# Mutations in a minibinder against a DinB-like protein

The target was a DinB-like domain-containing protein from Deinococci.

Target sequence: MTSDSALRRHVRDLLTKAQAHLMFDDVIRDFPLARLNERRDGLPYSAFEVLWHLRFTQRDILNFVREEPYEEVAWPAAYWPHRQDATEAEWHAEVAAFRADLAALLALLDDPRTDLFAVVPNGQPPQGEGQTWLREFLLVADHNAYHLGTLTVLRRLLDGA

Starting binder sequence: SETFPEVVFRRIRDLINNAPLADEAKAVAREFLRDVETGGFSGLSQIGKREKASAYIQRLQDIADRERDPDKKANAEEVVLNIDFLL

Predicted starting complex, target first:
């Protein structure tokens, strides 16, 4: 196994395997959909808001590495939903979008033409900060792990653990 | 009803205006709110936005670590947690 193929496998594992946290599909399976919009126990967000943020941020990173031009959005306002009354249909739409965008990221990672150490076009200085493909994939993994952990705990609170 | 970021900003403003909180912590919290409001996060990369927010968190945590009044300490840490929620 080459160093490049080992690195791609390790990054893929961070994005897709339950190593330090539950997988997305496990966290989502049989989620208590009647309670999507509850902001509980002093937390200022609901399960839907965390899922929406998770999906949006993953898509924002995908857009950064794939779209030209990349259109910057306002932080933090654009990174969170503007409605607090999500339906079960909207929940399922967010789940489907997360899955589709993760598949797109994995396709880019698995493409041998993706140079992990190359600076992505939108990362080119002076407008960018030298962000490589590897750094962006690692950012997705890092952010997904954080919010999947959050969603796991929130699910347990909603289930009445 | 309020969006999640609006809830966070309201909680931070309430701590500034109505809670025991050191003047140094109030100043940093006000700076953060002004920075967000006036476009100080515009033009930053995704990592740059998070690094800038984390720098505010670190400044507030350093103040909280030095704080001897337990209520002021807890409230400075509450500002930290509210900014952290946005990441």
């Amino acid at each position: 196994m080459t160093s490049d193929s080992a690195l791609r496998r390790h990054v893929r594992d961070l994005l897709t395997k339950a190593q330090a946290h539950l997988m997305f599909d496990d966290v989502i399976r049989d989620f208590p959909l009647a309670r999507l919009n509850e902001r509980r126990d002093g937390l200022p967000y609901s399960a839907f808001e965390v899922l929406w943020h998770l999906r949006f941020t993953q898509r924002d990173i995908l857009n950064f590495v794939r779209e030209e031009p990349y259109e910057e959005v306002a932080w933090p306002a654009a990174y969170w939903p503007h409605r607090q009354d999500a339906t079960e249909a909207e929940w399922h739409a967010e789940v489907a979008a997360f899955r589709a965008d993760l598949a797109a990221l994995l396709a880019l990672l698995d493409d041998p033409r993706t140079d992990l150490f190359a600076v992505v076009p939108n990362g080119q200085p002076p407008q960018g900060e030298g962000q490589t493909w590897l750094r962006e994939f690692l950012l997705v993994a890092d952010h997904n792990a954080y919010h999947l952990g959050t969603l796991t705990v929130l699910r347990r609170l909603l289930d009445g653990a | 009803s309020e969006t999640f970021p609006e809830v966070v900003f309201r909680r931070i403003r309430d701590l500034i205006n109505n809670a025991p909180l050191a003047d140094e912590a109030k100043a940093v919290a006000r700076e953060f709110l002004r920075d967000v409001e006036t476009g100080g996060f515009s033009g930053l990369s995704q990592i740059g936005k998070r690094e800038k927010a984390s720098a505010y968190i670190q400044r507030l945590q350093d103040i909280a670590d030095r704080e001897r009044d337990p209520d002021k300490k807890a409230n400075a840490e509450e500002v930290v947690l509210n900014i952290d929620f946005l990441l």

Every structure and binding outcome described here was predicted by computation rather than measured.

## 1. Binder Gln46, helix 3

Phenylalanine in place of Gln46 was predicted to enhance affinity greatly over the starting design. Glutamine had hydrogen-bonded to target Asp60 and packed against Ile61. The ring gave up that bond but lay against target Thr57, Ile61, Tyr79, Leu139 and His143, while binder Lys49 gained contact with Tyr79. Filling this largely nonpolar pocket probably outweighed the lost bond. The variant became the reference, the design on which further mutations were made and judged.

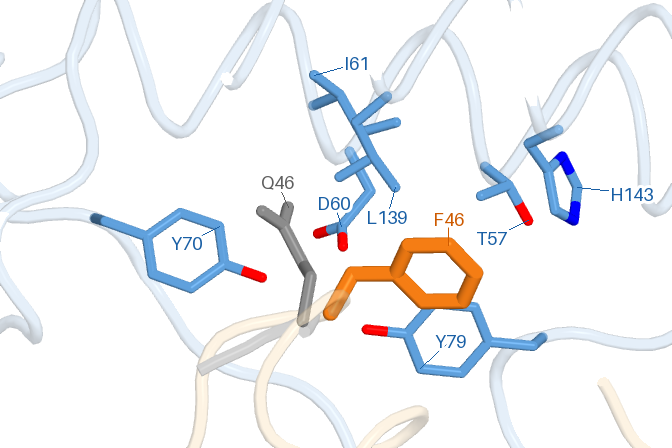
Phenylalanine (orange) in place of Gln46 (gray), with target residues including Asp60, Ile61, Tyr79 and Leu139 in blue. In every panel, a dashed line is a polar contact in that particular model; the text counts only contacts that most of the models share.

## 2. Binder Lys49, helix 3

With histidine in place of Lys49, modelled binding was far looser than in the reference. Lysine had formed a salt bridge with target Glu72 and hydrogen bonds to Tyr79 and the Val73 backbone. Histidine kept only the packing against target Trp75 and Tyr79, and binder Ser45 lost contact with target Phe64. Shorter and mostly uncharged, histidine apparently could not sustain the polar network. Lysine stayed.

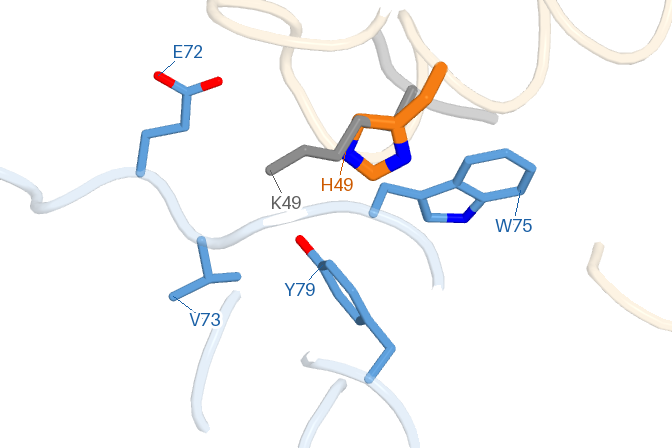
Histidine in place of Lys49, with target Glu72, Val73, Trp75 and Tyr79.

## 3. Binder Arg11, helix 1

For proline in place of Arg11, the interface was predicted to bind worse. Arginine's hydrogen bond to the target Gly42 backbone and its packing against Pro44 disappeared, as did binder Thr3's contact with target His82. Proline, lacking a backbone amide hydrogen, may also have strained the helix. New contacts from binder Val36 to target Pro76 and binder Arg50 to target Asp142 did not compensate, so arginine stayed.

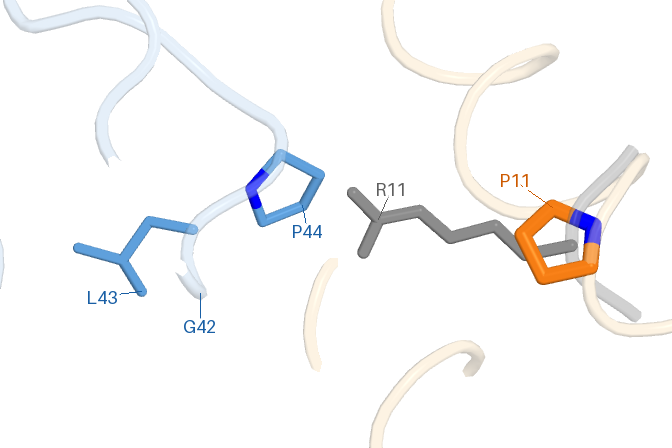
Proline in place of Arg11, with target Gly42, Leu43 and Pro44.

## 4. Binder Ser42, loop

With glutamate in place of Ser42, the binder was expected to bind about as before. Both side chains only grazed target Glu72, which may explain why a like charge was tolerated. Binder Arg50 gained a salt bridge to target Asp142 without evident benefit. The reference was unchanged.

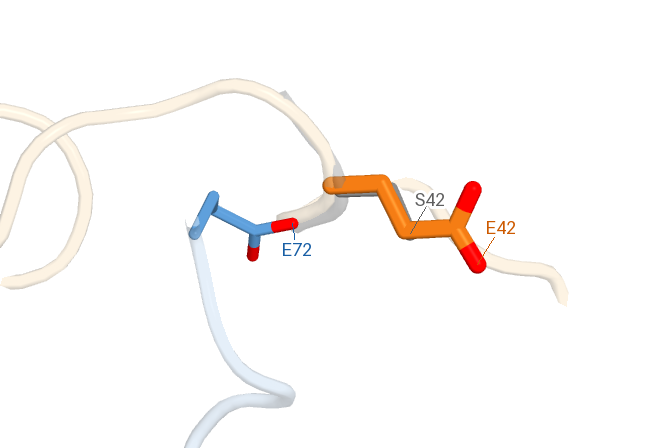
Glutamate in place of Ser42, with target Glu72.

## 5. Binder Phe9, helix 1

The variant with tyrosine in place of Phe9 was computed to bind about as strongly as the reference. Either ring rested on target Pro76, and the hydroxyl found no partner. Binder Val36 gained contact with target Trp75 and Pro76, but the mutation was not kept.

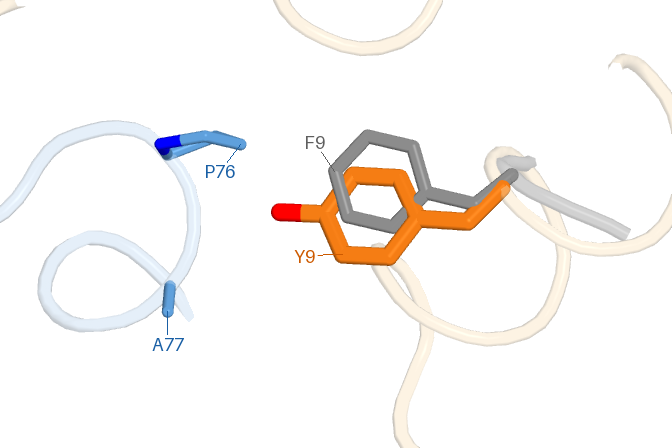
Tyrosine in place of Phe9, with target Pro76 and Ala77.

## 6. Binder Phe46, helix 3

Leucine in place of Phe46 reduced predicted affinity. Leucine reached target Ile61 and Tyr79 but no longer Thr57, Leu139 or His143, and binder Lys49 lost its hold on target Val73 and Tyr79. Hydrophobicity alone seemed insufficient: the larger ring probably both filled the pocket and helped position the lysine. Phenylalanine stayed.

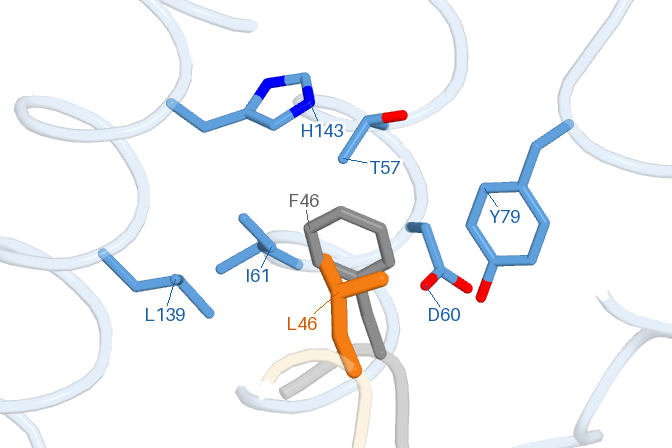
Leucine in place of Phe46, with target Thr57, Ile61, Tyr79, Leu139 and His143.

## 7. Binder Phe85, helix 4

Isoleucine in place of Phe85 left modelled binding on par with the reference. The ring had covered target Leu43, Pro44 and Tyr45, whereas isoleucine met only Pro44. The salt bridge from binder Arg50 to target Asp142 reappeared, but the contacts did not clearly explain why less packing cost so little. Phenylalanine was retained.

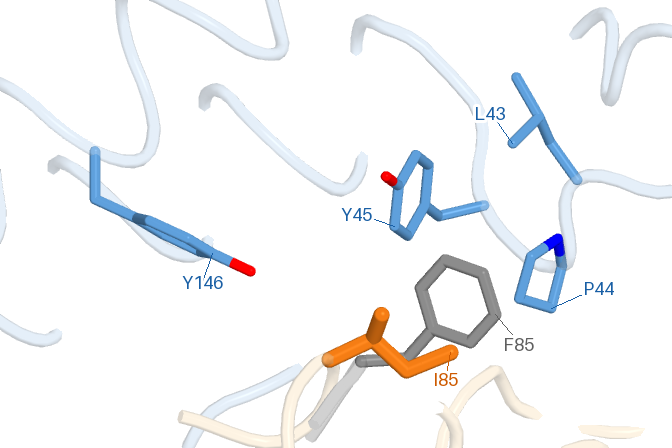
Isoleucine in place of Phe85, with target Leu43, Pro44, Tyr45 and Tyr146.

## 8. Binder Ile47, helix 3

For glycine in place of Ile47, the interface was predicted to bind better. Isoleucine had packed against target Gln131, Arg135 and Leu139, while glycine scarcely reached Arg135 and Leu139. Binder Arg50 paired with target Asp142, although that bridge had also formed in variants that did not improve. Removing bulk may have let the helix settle, but the contacts alone did not explain the gain. This variant became the reference.

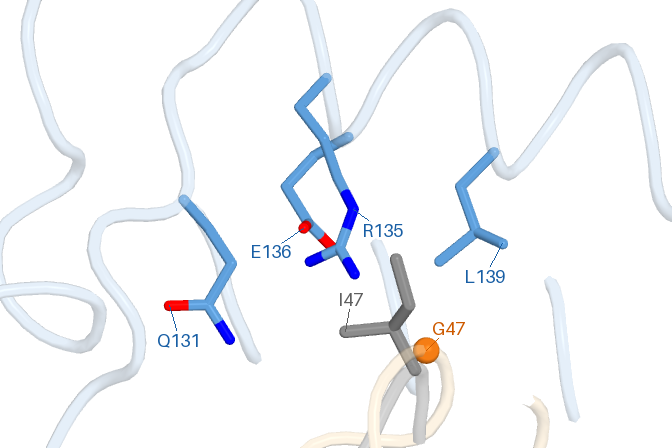
Glycine in place of Ile47, with target Gln131, Arg135, Glu136 and Leu139.

## 9. Binder Phe4, helix 1

Once valine stood in place of Phe4, the binder was expected to bind more tightly. Valine kept the contacts with target Pro44, Tyr45 and Trp80 and added Glu49. Binder Val8 now packed against target Pro44, while binder Arg11 ceased to. A compact side chain plausibly seated helix 1 better on this surface. The mutation was carried into the reference.

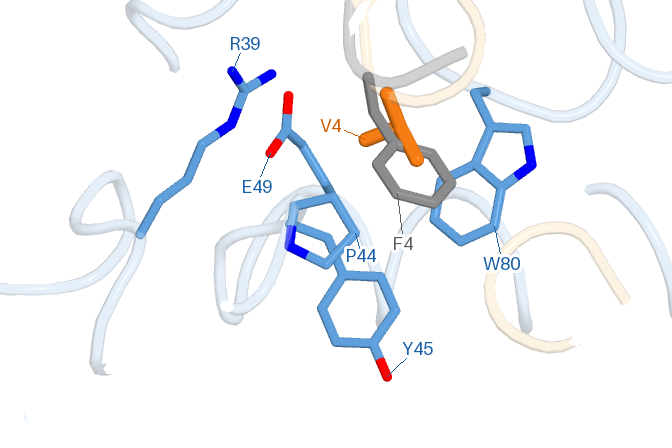
Valine in place of Phe4, with target Pro44, Tyr45, Glu49 and Trp80.

## 10. Binder Phe85, helix 4

The variant with tyrosine in place of Phe85 was computed to bind about as strongly as the reference. Both rings lay against target Leu43, Pro44 and Tyr45, and the hydroxyl added no hydrogen bond to the target. The reference was unchanged.

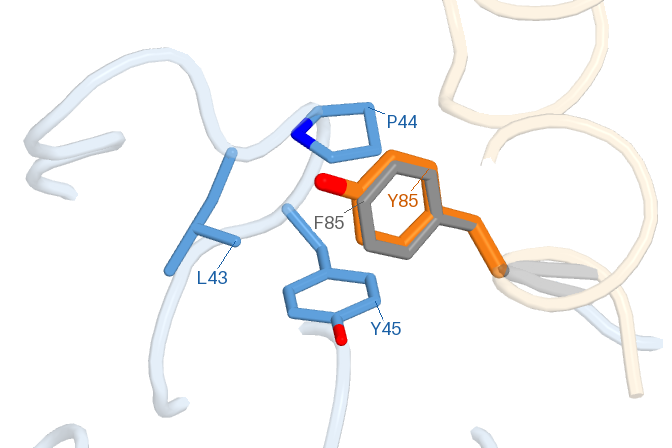
Tyrosine in place of Phe85, with target Leu43, Pro44 and Tyr45.

## 11. Binder Phe32, helix 2

Histidine in place of Phe32 was roughly neutral for predicted affinity. Unlike phenylalanine, histidine made no lasting contact with target Trp75. Binder Ala53 and Leu86 also left that tryptophan, while binder Leu87 reached it, suggesting that the surrounding packing could rearrange at little cost. The mutation was not kept.

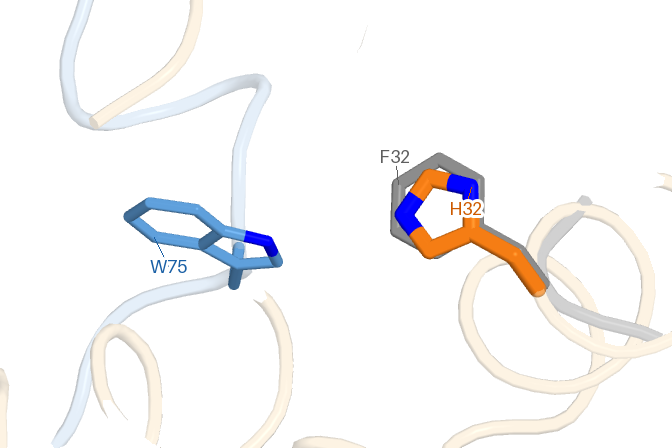
Histidine in place of Phe32, with target Trp75.

## 12. Binder Phe32, helix 2

With valine in place of Phe32, modelled binding was on par with the reference. The contact with target Trp75 again vanished, and binder Val36 gained one with target Pro76. Together, the two replacements suggested that this ring contributed little to binding. Phenylalanine nevertheless stayed.

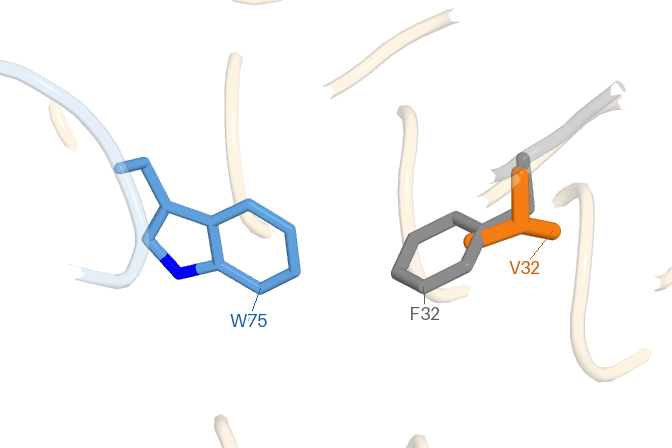
Valine in place of Phe32, with target Trp75.

## 13. Binder Val4, helix 1

For lysine in place of Val4, the interface was predicted to bind worse. Lysine still touched target Pro44, Tyr45 and Trp80, but lost Glu49 instead of forming a salt bridge with it. Binder Val8 left target Pro44, and a new hydrogen bond from the binder Leu87 backbone to target His147 did not compensate. Like phenylalanine, lysine was perhaps too large for a close fit. Valine stayed.

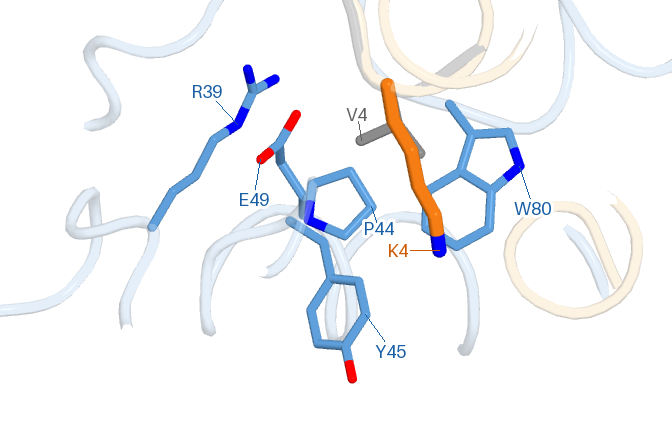
Lysine in place of Val4, with target Arg39, Pro44, Tyr45, Glu49 and Trp80.

## 14. Binder Leu86, helix 4

With isoleucine in place of Leu86, the binder was expected to bind much as before. Both isomers packed against target Trp75 and Pro76, and isoleucine also reached Trp80. This nonpolar patch seemed to accept either shape, and leucine was retained.

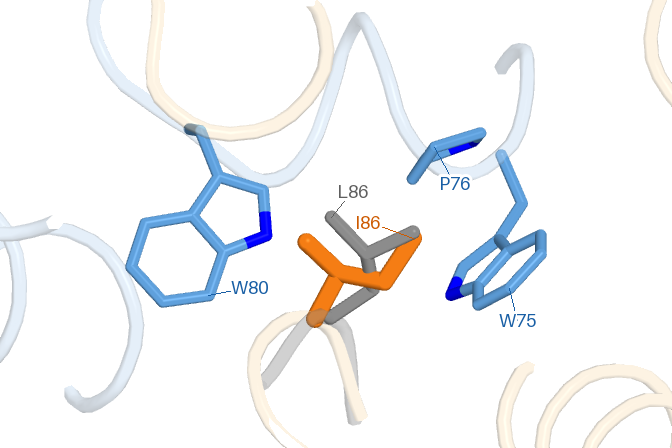
Isoleucine in place of Leu86, with target Trp75, Pro76 and Trp80.

## 15. Binder Glu2, N-terminal loop

The variant with tryptophan in place of Glu2 was computed to bind about as strongly as the reference. The backbone hydrogen bond to target Arg39 persisted, while that to Gln84 was lost. Because the contacts here ran through the backbone, side-chain identity probably mattered little. Glutamate stayed.

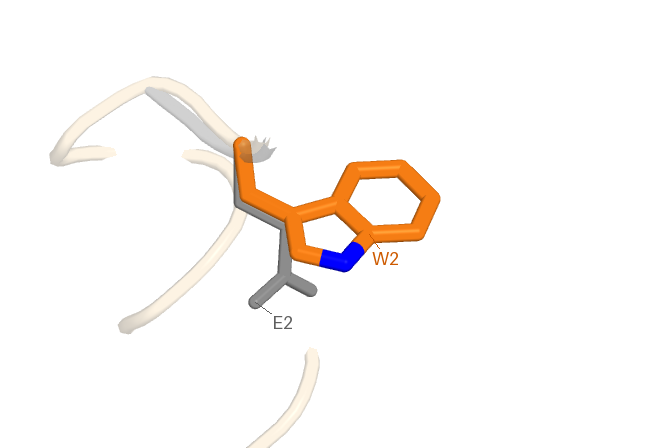
Tryptophan in place of Glu2, with no target residue near enough to be drawn.

## 16. Binder Leu87, C terminus

Phenylalanine in place of Leu87 had little effect on predicted affinity. The backbone kept its hydrogen bonds to target His53 and His143 and added His147, and the ring met Trp75. The backbones of binder Gly43 and Leu86 also bonded to target Glu72 and Trp80, respectively. However, binder Phe32 left target Trp75, and binder Lys49 lost its packing against target Glu72 and its bond to Val73. Gains and losses may have cancelled, and leucine stayed.

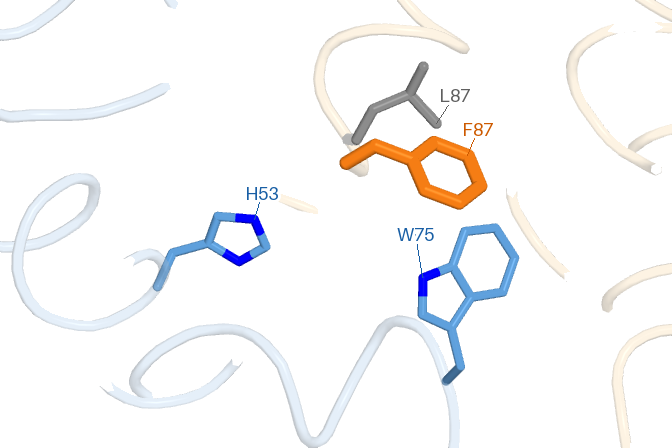
Phenylalanine in place of Leu87, with target His53 and Trp75.

## 17. Binder Thr3, N-terminal loop

Serine in place of Thr3 left modelled binding level with the reference. Threonine had rested against target His82, whereas serine, a methyl group smaller, only brushed Arg39, Pro81 and Gln84. The His82 contact appeared dispensable, but the mutation was not kept.

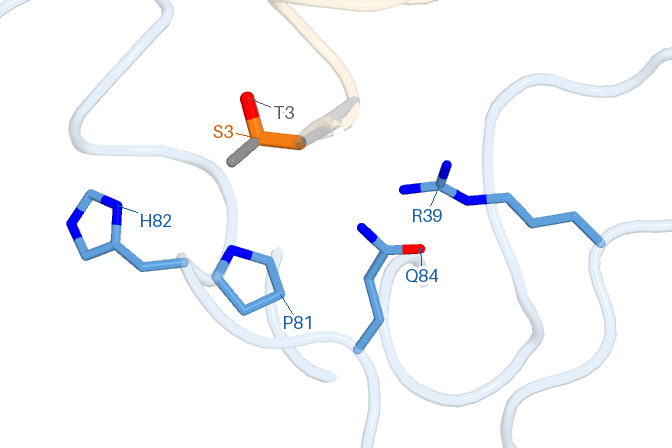
Serine in place of Thr3, with target Arg39, Pro81, His82 and Gln84.

## 18. Binder Ser42, loop

For lysine in place of Ser42, the interface was predicted to bind essentially no differently. Like serine, lysine hardly met target Glu72, and no salt bridge formed. Since neither charge mattered here, the position probably lay too far toward the rim. Serine stayed.

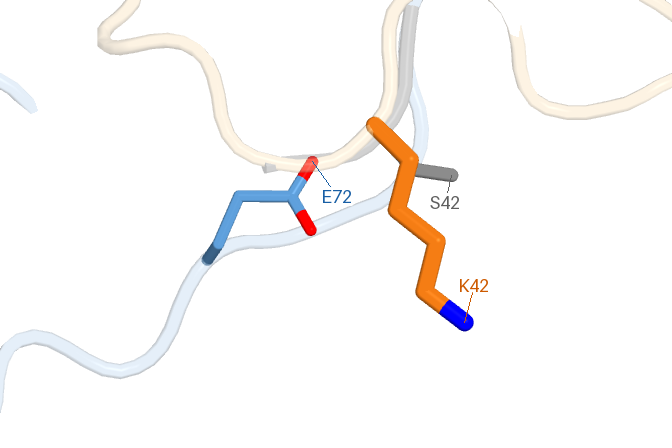
Lysine in place of Ser42, with target Glu72.

## The final design

The best design was variant 9, which combined phenylalanine in place of Gln46, glycine in place of Ile47 and valine in place of Phe4. It was predicted to bind far better than the start, and its interface was modelled with confidence.

Final binder sequence: SETVPEVVFRRIRDLINNAPLADEAKAVAREFLRDVETGGFSGLSFGGKREKASAYIQRLQDIADRERDPDKKANAEEVVLNIDFLL

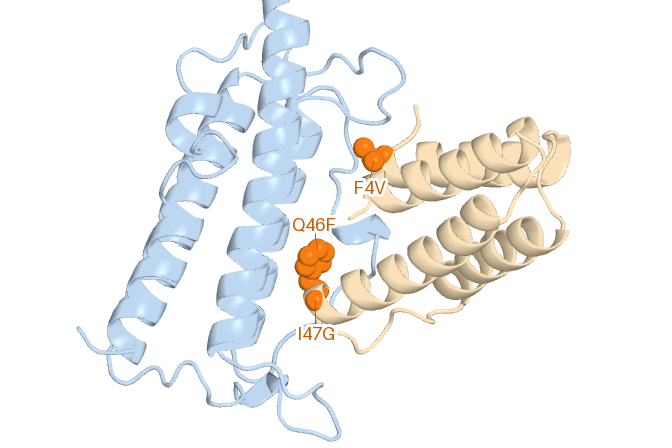
The final complex, with the target pale blue, the binder pale orange and the side chains that differ from the start as orange spheres.

## What the predictions favored

The largest effects came from binder helix 3. The predictions favored an aromatic ring at position 46, filling the target pocket around Ile61, Tyr79 and Leu139, and lysine at 49, reaching target Glu72, Val73 and Tyr79. Between them, glycine was preferred to isoleucine at 47. On binder helix 1, they favored compact, nonpolar valine at 4, against target Pro44, Tyr45 and Trp80, and arginine over proline at 11.

Binder positions 9, 85, 86 and 87 accepted the other hydrophobic or aromatic residues tried, and positions 2, 3, 32 and 42 were also tolerant. Extra contacts alone did not ensure better predicted binding. The choices to avoid, by these predictions, were glutamine or leucine at 46, histidine at 49, proline at 11, and a bulky or long, charged side chain at 4.